Student: I have two sequences to work from.
The target, a DNA alkylation repair protein from Thermoprotei archaeon: MGIALRVIVNLARQNRREVFQLLKEWTSSNNKWVRRRAMASIATYIRAKPDDAEYCLKIVENLMEEEDKNVRKAVAWALREISKRDPEAVYNFLIKYASSQNRNTKWIVRSDSRKLPKNLKIKT
The starting binder, a 91-residue minibinder: SDEEEEERYEEIIEEAERAIETVEEQAKVAVKRGLDKDKVEKIKSMILKDILRVALKNANGNLKKVLKGFEKYKKRFKKLLKKLEEEAEDN

Structure prediction before any mutation:
């Protein structure tokens, strides 16, 4: 993690729209470490701004088919951190993917559905 | 290898952090010298965003190219602060 992650989060608290545009660009990078940092930034941001789950999920959705295992684990981690603050938002987000044919999407949905409250579990 | 790519990425991030710290220190000095805090913060935020964009757009790239980009934006920040200072003196 490092100082740059905290700087990114602090800038986002001051300028959410501009920084989230940057994070969205990062999810399209051909460098997997850049894509992973976008998810780490979201996971850290939501701790500081727990009411912003919907904004965070719009960034996470770009990586719901992520092919790199390390980045996919970061997607799941970001979703878990969001669900700690807003489990219903994550439930409503994940049900959109419940019938997905993508193996990587299925893995993410299964991984995070196990972490939701029992009454919000998603059948996959 | 994934280890080599990660280490190269981390070097670029560390250099971005040093550039960011330089810009933040310069912004503090500018405000302490009497420049308008809100205007300095607006300029600072723009420059920090550009430094981060250069770092992450070039994460697989040449460290020398990335460092050139950081120096460009540090110079731009100083130039914008000088322009702001000159505008304040004219009033």
């Amino acid at each position: 993690m490092g100082i740059a992650l905290r700087v990114i989060v602090n800038l986002a608290r001051q300028n959410r729209r501009e920084v989230f545009q940057l994070l969205k660009e990062w999810t399209s990078s051909n460098n997997k470490w850049v894509r992973r940092r976008a998810m780490a930034s979201i996971a850290t941001y939501i701790r500081a701004k727990p009411d912003d789950a919907e904004y965070c999920l719009k960034i996470v959705e770009n990586l719901m088919e992520e092919e790199d295992k390390n980045v996919r684990k970061a997607v799941a981690w970001a979703l878990r951190e969001i669900s700690k603050r807003d489990p219903e938002a994550v439930y409503n987000f994940l049900i959109k993917y419940a019938s997905s044919q993508n193996r990587n999407t299925k893995w993410i949905v299964r991984s995070d559905s196990r972490k939701l409250p029992k009454n919000l579990k998603i059948k996959t | 290898s994934d280890e080599e790519e990660e280490e190269r990425y981390e070097e670029i991030i560390e250099e971005a952090e040093r550039a960011i710290e330089t810009v933040e220190e310069q912004a503090k000095v500018a405000v302490k010298r009497g420049l308008d805090k809100d205007k300095v913060e607006k300029i600072k935020s723009m420059i920090l965003k550009d430094i981060l964009r250069v770092a992450l757009k070039n994460a697989n790239g040449n460290l020398k190219k990335v460092l050139k980009g950081f120096e460009k934006y540090k110079k731009r920040f100083k130039k914008l602060l000088k322009k702001l200072e000159e505008e304040a003196e004219d009033n």
Which part of the target is in play?

Tutor: A mostly helical surface. Ile3, Ala4, Val7, Ile8, Leu11, Val19, Leu22, Trp26, Trp33 and Val34 offer hydrophobic contact; Arg6, Lys32, Arg36 and Arg37 carry positive charge; Glu18 is acidic; Gln14, Asn15 and Asn31 are polar. Structures and outcomes here are all computed: each verdict is a predicted shift in binding, and no one has measured it. The starting binder has no reliable modelled pose, so we can't yet say what its residues touch.

Student: Round 1 is E6Q/E17R/L48V, two substitutions in the binder's first helix and one in its second. True or false: compared with the running best, which is the start, this changes binding very little?

Tutor: True, as predicted, so the start stays. Two acids go, one replaced by a base, and a leucine gets shorter. With no dependable pose before or after, the contacts can't explain why the sum is neutral.

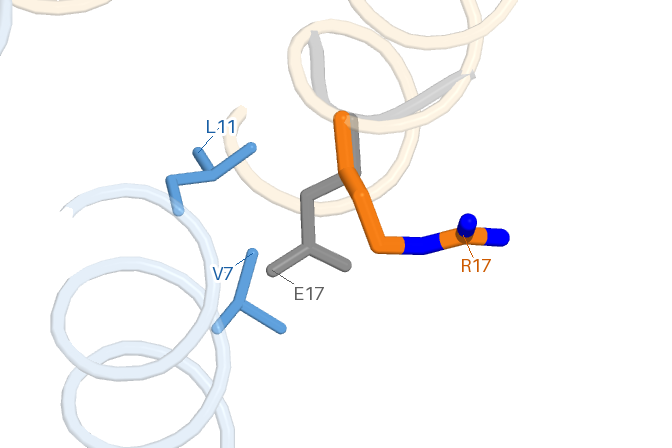
E17R, with the old side chain in gray (old binder laid onto the new pose), the new one in orange and the target's Val7 and Leu11 in blue. The close-ups each come from a single predicted structure, whose polar contacts are dashed; a bond that most other predictions lack is treated as absent in the text.

Student: Round 2 is E5I/L48T, again one substitution per helix, with the old contacts still unknown. Would ordering it give me a better binder than I have now?

Tutor: No, a worse one is predicted, and the start is kept. The pose remains unclear. Ile5 gives up a negative charge and Thr48 brings a polar group where leucine was purely hydrophobic; either could be the cost, and the pair can't be separated.

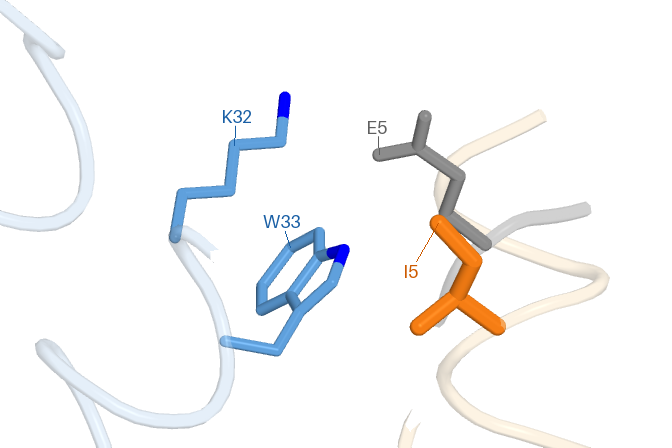
E5I, with the target's Lys32 and Trp33.

Student: Round 3 is D2S/S45E/R53I: Asp2 near the start of the first helix, Ser45 and Arg53 in the second. Their contacts are unresolved too. Does it compromise binding relative to the running best?

Tutor: Yes, the prediction is that it does, so the start remains. One acid is lost, another appears and a base disappears. Without a trustworthy pose, nothing says which change matters.

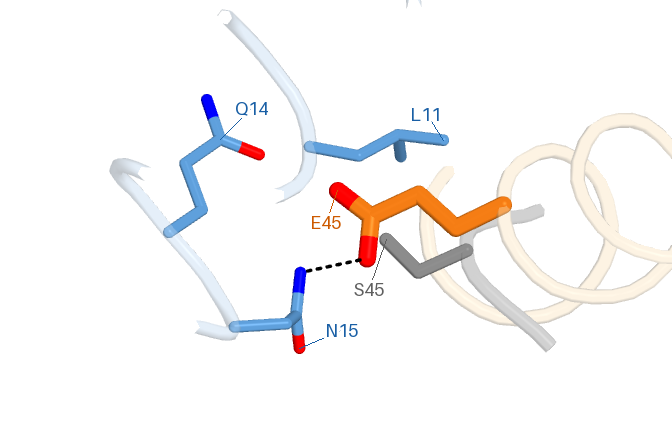
S45E, with the target's Leu11, Gln14 and Asn15.

Student: Round 4 is E17D/I20Q, both in the first helix, contacts still unknown. Is this variant worth synthesizing if my goal is a binder predicted to hold on more tightly?

Tutor: No, it is predicted to bind less well, and it isn't carried forward. Asp17 keeps the charge on a shorter side chain, while Gln20 swaps a hydrophobic group for a polar one. The second looks like the bigger disturbance, but that is only an inference from a joint result.

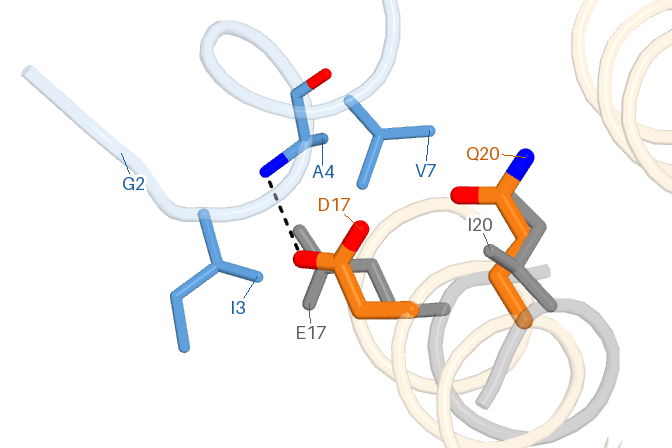
E17D and I20Q, with the target's Gly2, Ile3, Ala4 and Val7.

Student: Round 5 is a single substitution, I13L, midway along the first helix, with no readable contacts. True or false: binding hardly changes against the running best?

Tutor: True, by prediction; the start stays. Isoleucine and leucine are similarly hydrophobic and the same size, which probably explains it, though the pose is still unsettled.

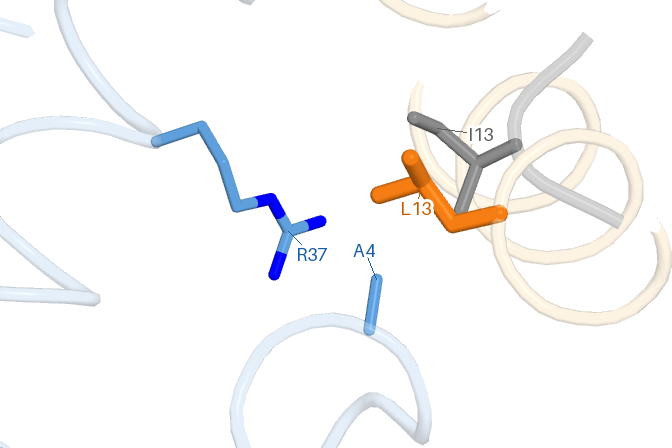
I13L, with the target's Ala4 and Arg37.

Student: Round 6 is I13P/L52M, the same first-helix position plus one in the second helix. Old contacts are again unknown. Would I get a better binder than the one I have?

Tutor: No, a worse one is expected, and the start holds. Proline disrupts helices, so Pro13 is the likelier culprit; methionine at 52 is still hydrophobic. No variant tests the two apart.

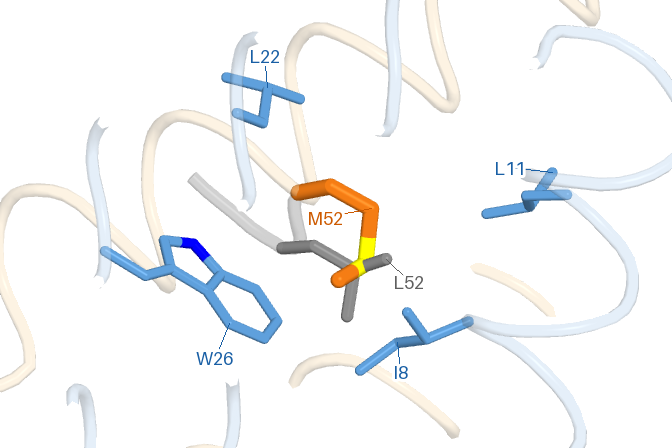
L52M, with the target's Ile8, Leu11, Leu22 and Trp26.

Student: Round 7 is I13Q/L56I, with position 56 further along the second helix. The old contacts can't be read. Does it compromise binding relative to the running best?

Tutor: No, it's a predicted improvement, and it becomes the running best. The model now settles on a pose. Ile56 lies against the target's Trp26 and Val34, a hydrophobic match, while Gln13 only grazes the target's Arg37. Which substitution helps remains open.

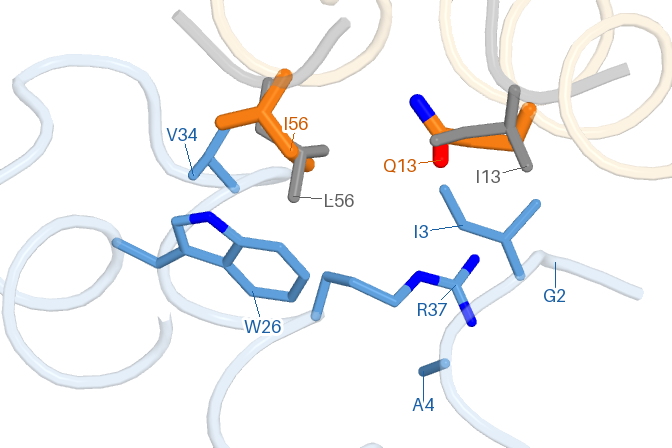
L56I and I13Q, with the target's Gly2, Ile3, Ala4, Trp26, Val34 and Arg37.

Student: Round 8 is K49L alone, in the second helix. Lys49 forms a salt bridge with the target's Glu18 and rests against its Leu22. Is the variant worth synthesizing if I'm after stronger predicted binding?

Tutor: Yes, likely worth it: the predicted gain is large, and this is the new running best. Leu49 gives up the salt bridge and sits against the target's Leu11, Asn15 and Glu18. Hydrophobic contact with Leu11 probably outweighs the lost charge pair.

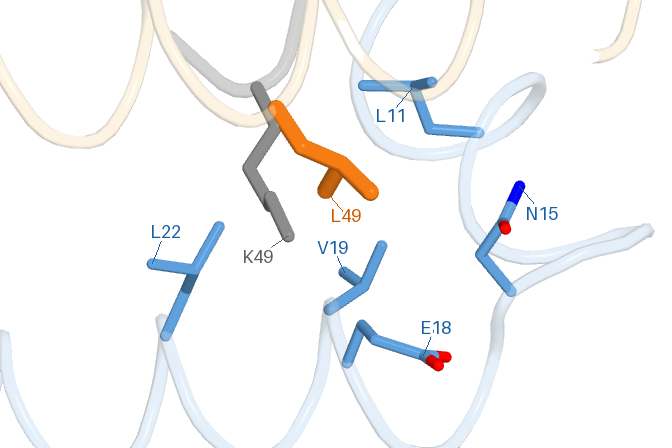
K49L, with the target's Leu11, Asn15, Glu18, Val19 and Leu22.

Student: Round 9 is S45I/I56L, both in the second helix. Ser45 lightly meets the target's Leu11, Gln14 and Asn15; Ile56 covers its Trp26 and Val34. True or false: binding stays about the same as the running best?

Tutor: False; binding is predicted to deteriorate, so round 8's design stays. Leu56 keeps both its contacts. Ile45 now presses on Asn15 alone, and the binder's Leu49 loses Leu11. A hydrophobic side chain facing a polar asparagine may be the trouble, though the two substitutions came together.

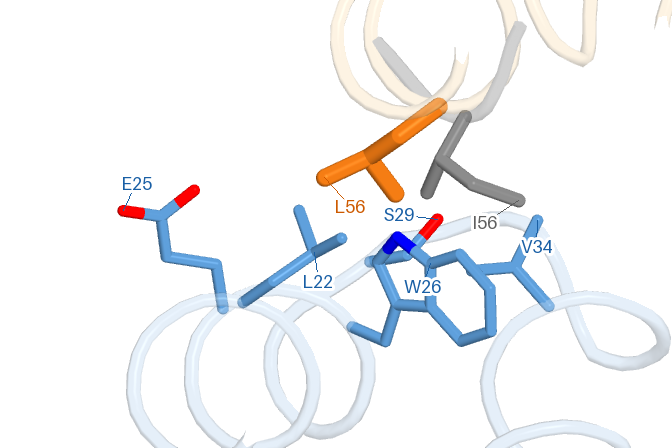
I56L, with the target's Leu22, Glu25, Trp26, Ser29 and Val34.

Student: Round 10 is Q13H/A59W. Gln13 now lies against the target's Gly2 and Ile3, and Ala59, in a loop after the second helix, against its Asn31. Would ordering this give me a better binder?

Tutor: No, a worse one is predicted, and the running best is unchanged. His13 has only slight contact with the target's Ala4 and Arg37. Trp59 keeps Asn31 and adds Val34, but the binder's neighbouring Asn60 loses its hydrogen bond to Asn31. That lost bond may contribute; the blame can't be divided.

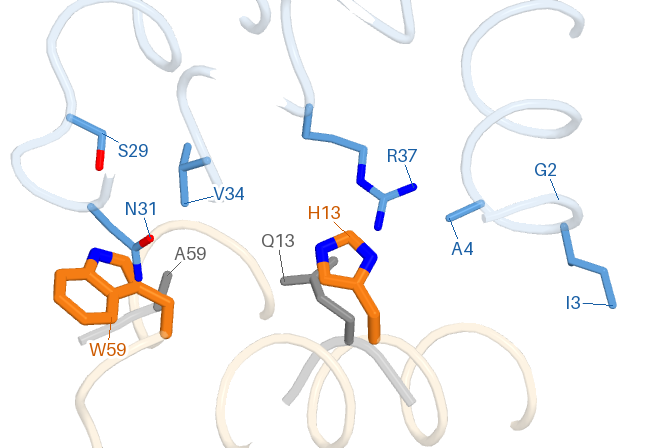
A59W and Q13H, with the target's Gly2, Ile3, Ala4, Ser29, Asn31, Val34 and Arg37.

Student: Round 11 is D2Y/L49Q. Asp2 holds a salt bridge with the target's Lys32, and Leu49 touches its Leu11, Asn15 and Glu18. Does the pair compromise binding?

Tutor: Yes, and by a wide margin in the prediction; it is dropped. The model no longer finds a dependable pose, so there are no new contacts to read. The pair removes both a charge partner for Lys32 and a hydrophobic side chain near Leu11, and either loss could hurt.

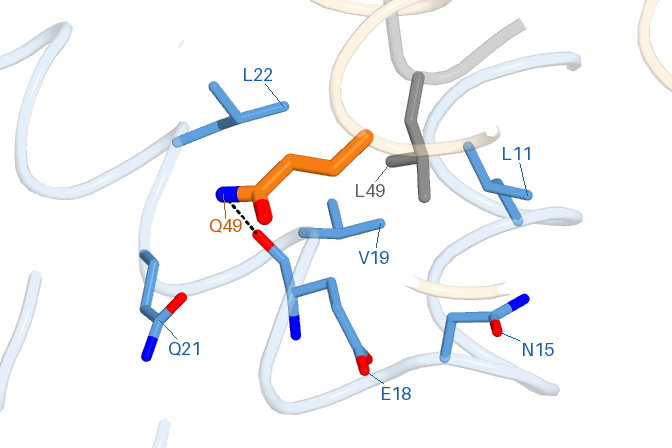
L49Q, with the target's Leu11, Asn15, Glu18, Val19, Gln21 and Leu22.

Student: Round 12 is D2W alone, replacing the same Asp2 and its salt bridge with the target's Lys32. Is it worth synthesizing if I want a gain in predicted affinity?

Tutor: No, the prediction is weaker binding, so round 8's design still leads. Trp2 does lie against the target's Lys32 and Trp33, but the binder's Tyr9 loses its contact with Val34. An aromatic ring can't replace the negative charge opposite lysine, which is the likely reason.

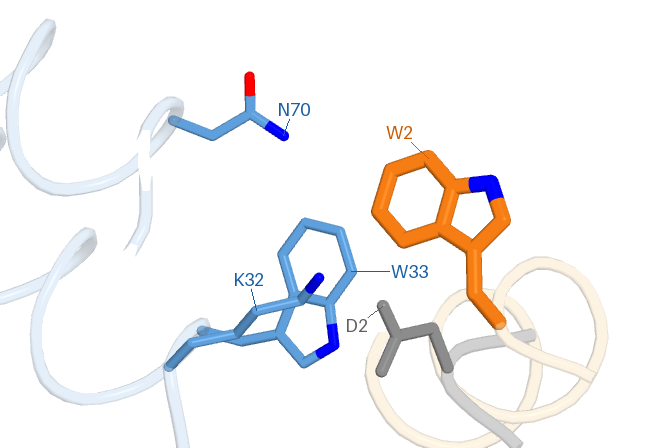
D2W, with the target's Lys32, Trp33 and Asn70.

Student: Round 13 is Y9F/N60D. Tyr9, in the first helix, covers the target's Trp33 and Val34; Asn60, in the loop, hydrogen-bonds to its Asn31. True or false: this makes very little difference against the running best?

Tutor: False; binding is predicted to improve, and this is the new running best. Phe9 keeps both contacts and adds the target's Arg37, while Asp60 keeps the hydrogen bond. Losing a polar hydroxyl beside hydrophobic residues may help, but the gain belongs to the pair.

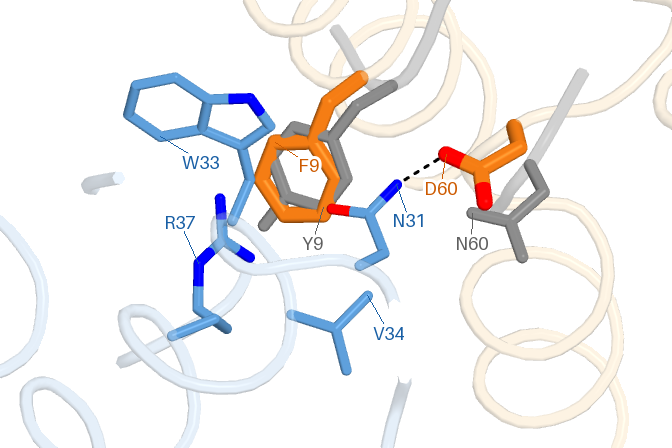
Y9F and N60D, with the target's Asn31, Trp33, Val34 and Arg37.

Student: Round 14 is E17A/I43V/L48A. Glu17 lies against the target's Ile3 and Ala4, and its side chain hydrogen-bonds to Ala4's backbone. Ile43 has no lasting target contact, and Leu48 touches Leu11. Would I get a better binder?

Tutor: Yes, a better one is predicted, and it takes over as the running best. Ala17 touches the target's Ile3, Ala4 and Val7; Ala48 keeps Leu11; Val43 still has no steady contact. Elsewhere, the binder's Glu10 gains a salt bridge with Arg36 and Lys44 a hydrogen bond to Gln14, while Glu24 loses its salt bridge with Arg6 and Asp60 its bond to Asn31. A small hydrophobic residue at 17 plausibly suits its neighbours, but the three substitutions aren't separated.

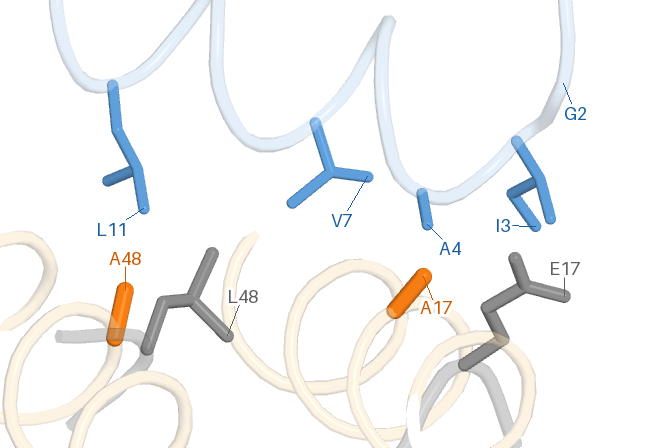
E17A and L48A, with the target's Gly2, Ile3, Ala4, Val7 and Leu11.

Student: Round 15 is E6M/E41R. Glu6 rests on the target's Trp33 and forms a salt bridge with its Arg36; Glu41, in the second helix, just reaches Gln14. Does this compromise binding?

Tutor: No, it is predicted to match the running best, which therefore stays. Met6 keeps Trp33 but loses the salt bridge, and Arg41 still only brushes Gln14. The retained hydrophobic contact may offset the lost charge pair.

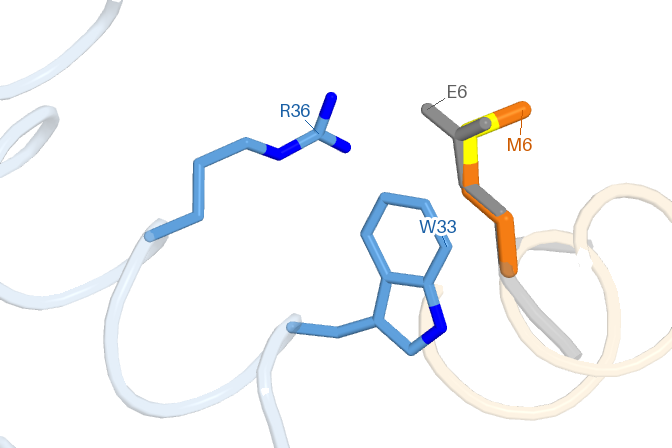
E6M, with the target's Trp33 and Arg36.

Student: Round 16 is A17K alone. Ala17 touches the target's Ile3, Ala4 and Val7. Is it worth synthesizing if I want the predicted binding to strengthen?

Tutor: No, it is expected to bind less well, and it isn't adopted. Lys17 keeps Ile3 and Ala4, loses Val7 and comes close to the target's Arg6. Repulsion between like charges is the likely reason. Arg17 in round 1 showed no such penalty, but it came with two other substitutions and no reliable pose.

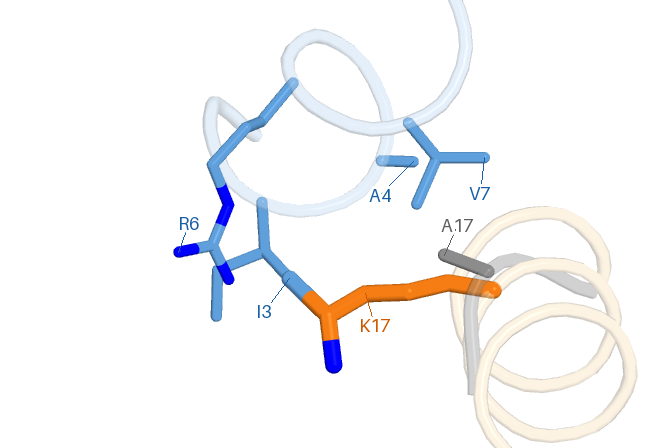
A17K, with the target's Ile3, Ala4, Arg6 and Val7.

Student: So which design finishes as the overall best?

Tutor: Round 14's, predicted to bind far better than the start, and with a confident modelled interface.
The final binder: SDEEEEERFEEIQEEAARAIETVEEQAKVAVKRGLDKDKVEKVKSMIALDILRVAIKNADGNLKKVLKGFEKYKKRFKKLLKKLEEEAEDN

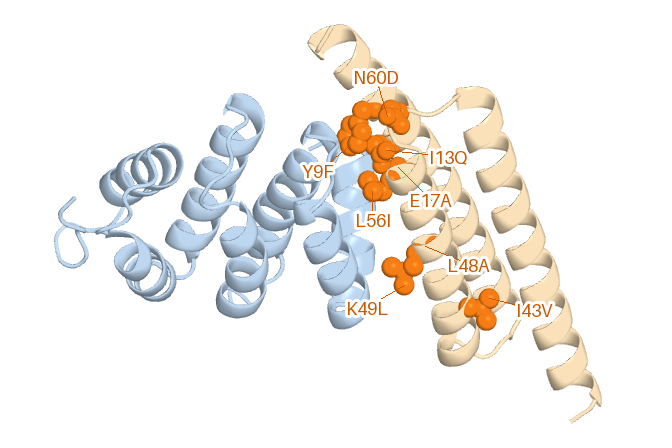
The whole final complex, target in pale blue and binder in pale orange, with the side chains that differ from the start as orange spheres.

Student: What does this target want from a binder?

Tutor: The predictions favor two helices with different jobs. On the first, acids answer the target's positive charges: Asp2 pairs with Lys32, Glu6 with Arg36, Glu10 with Arg36 and Arg37, and Glu21 with Arg6. Keep Asp2, since tryptophan there lost on its own; position 6 looks more forgiving. Between the acids, Phe9 covers Trp33 and Val34, while Ala17 and Ile20 meet the hydrophobic patch around Val7. Keep 17 small and uncharged: lysine lost there alone.

On the second helix, the predictions favor hydrophobic side chains at 48, 49, 52 and 56, facing a strip that includes Ile8, Leu11, Trp26 and Val34. Leucine at 49 has the clearest support, a large gain from a single substitution. Ser45 and Lys44 suit polar Asn15 and Gln14, each through a hydrogen bond.

Treat the rest as cautions, because those substitutions came in groups: avoid proline at 13, polar residues at 20, 48 and 49, and isoleucine or glutamate at 45.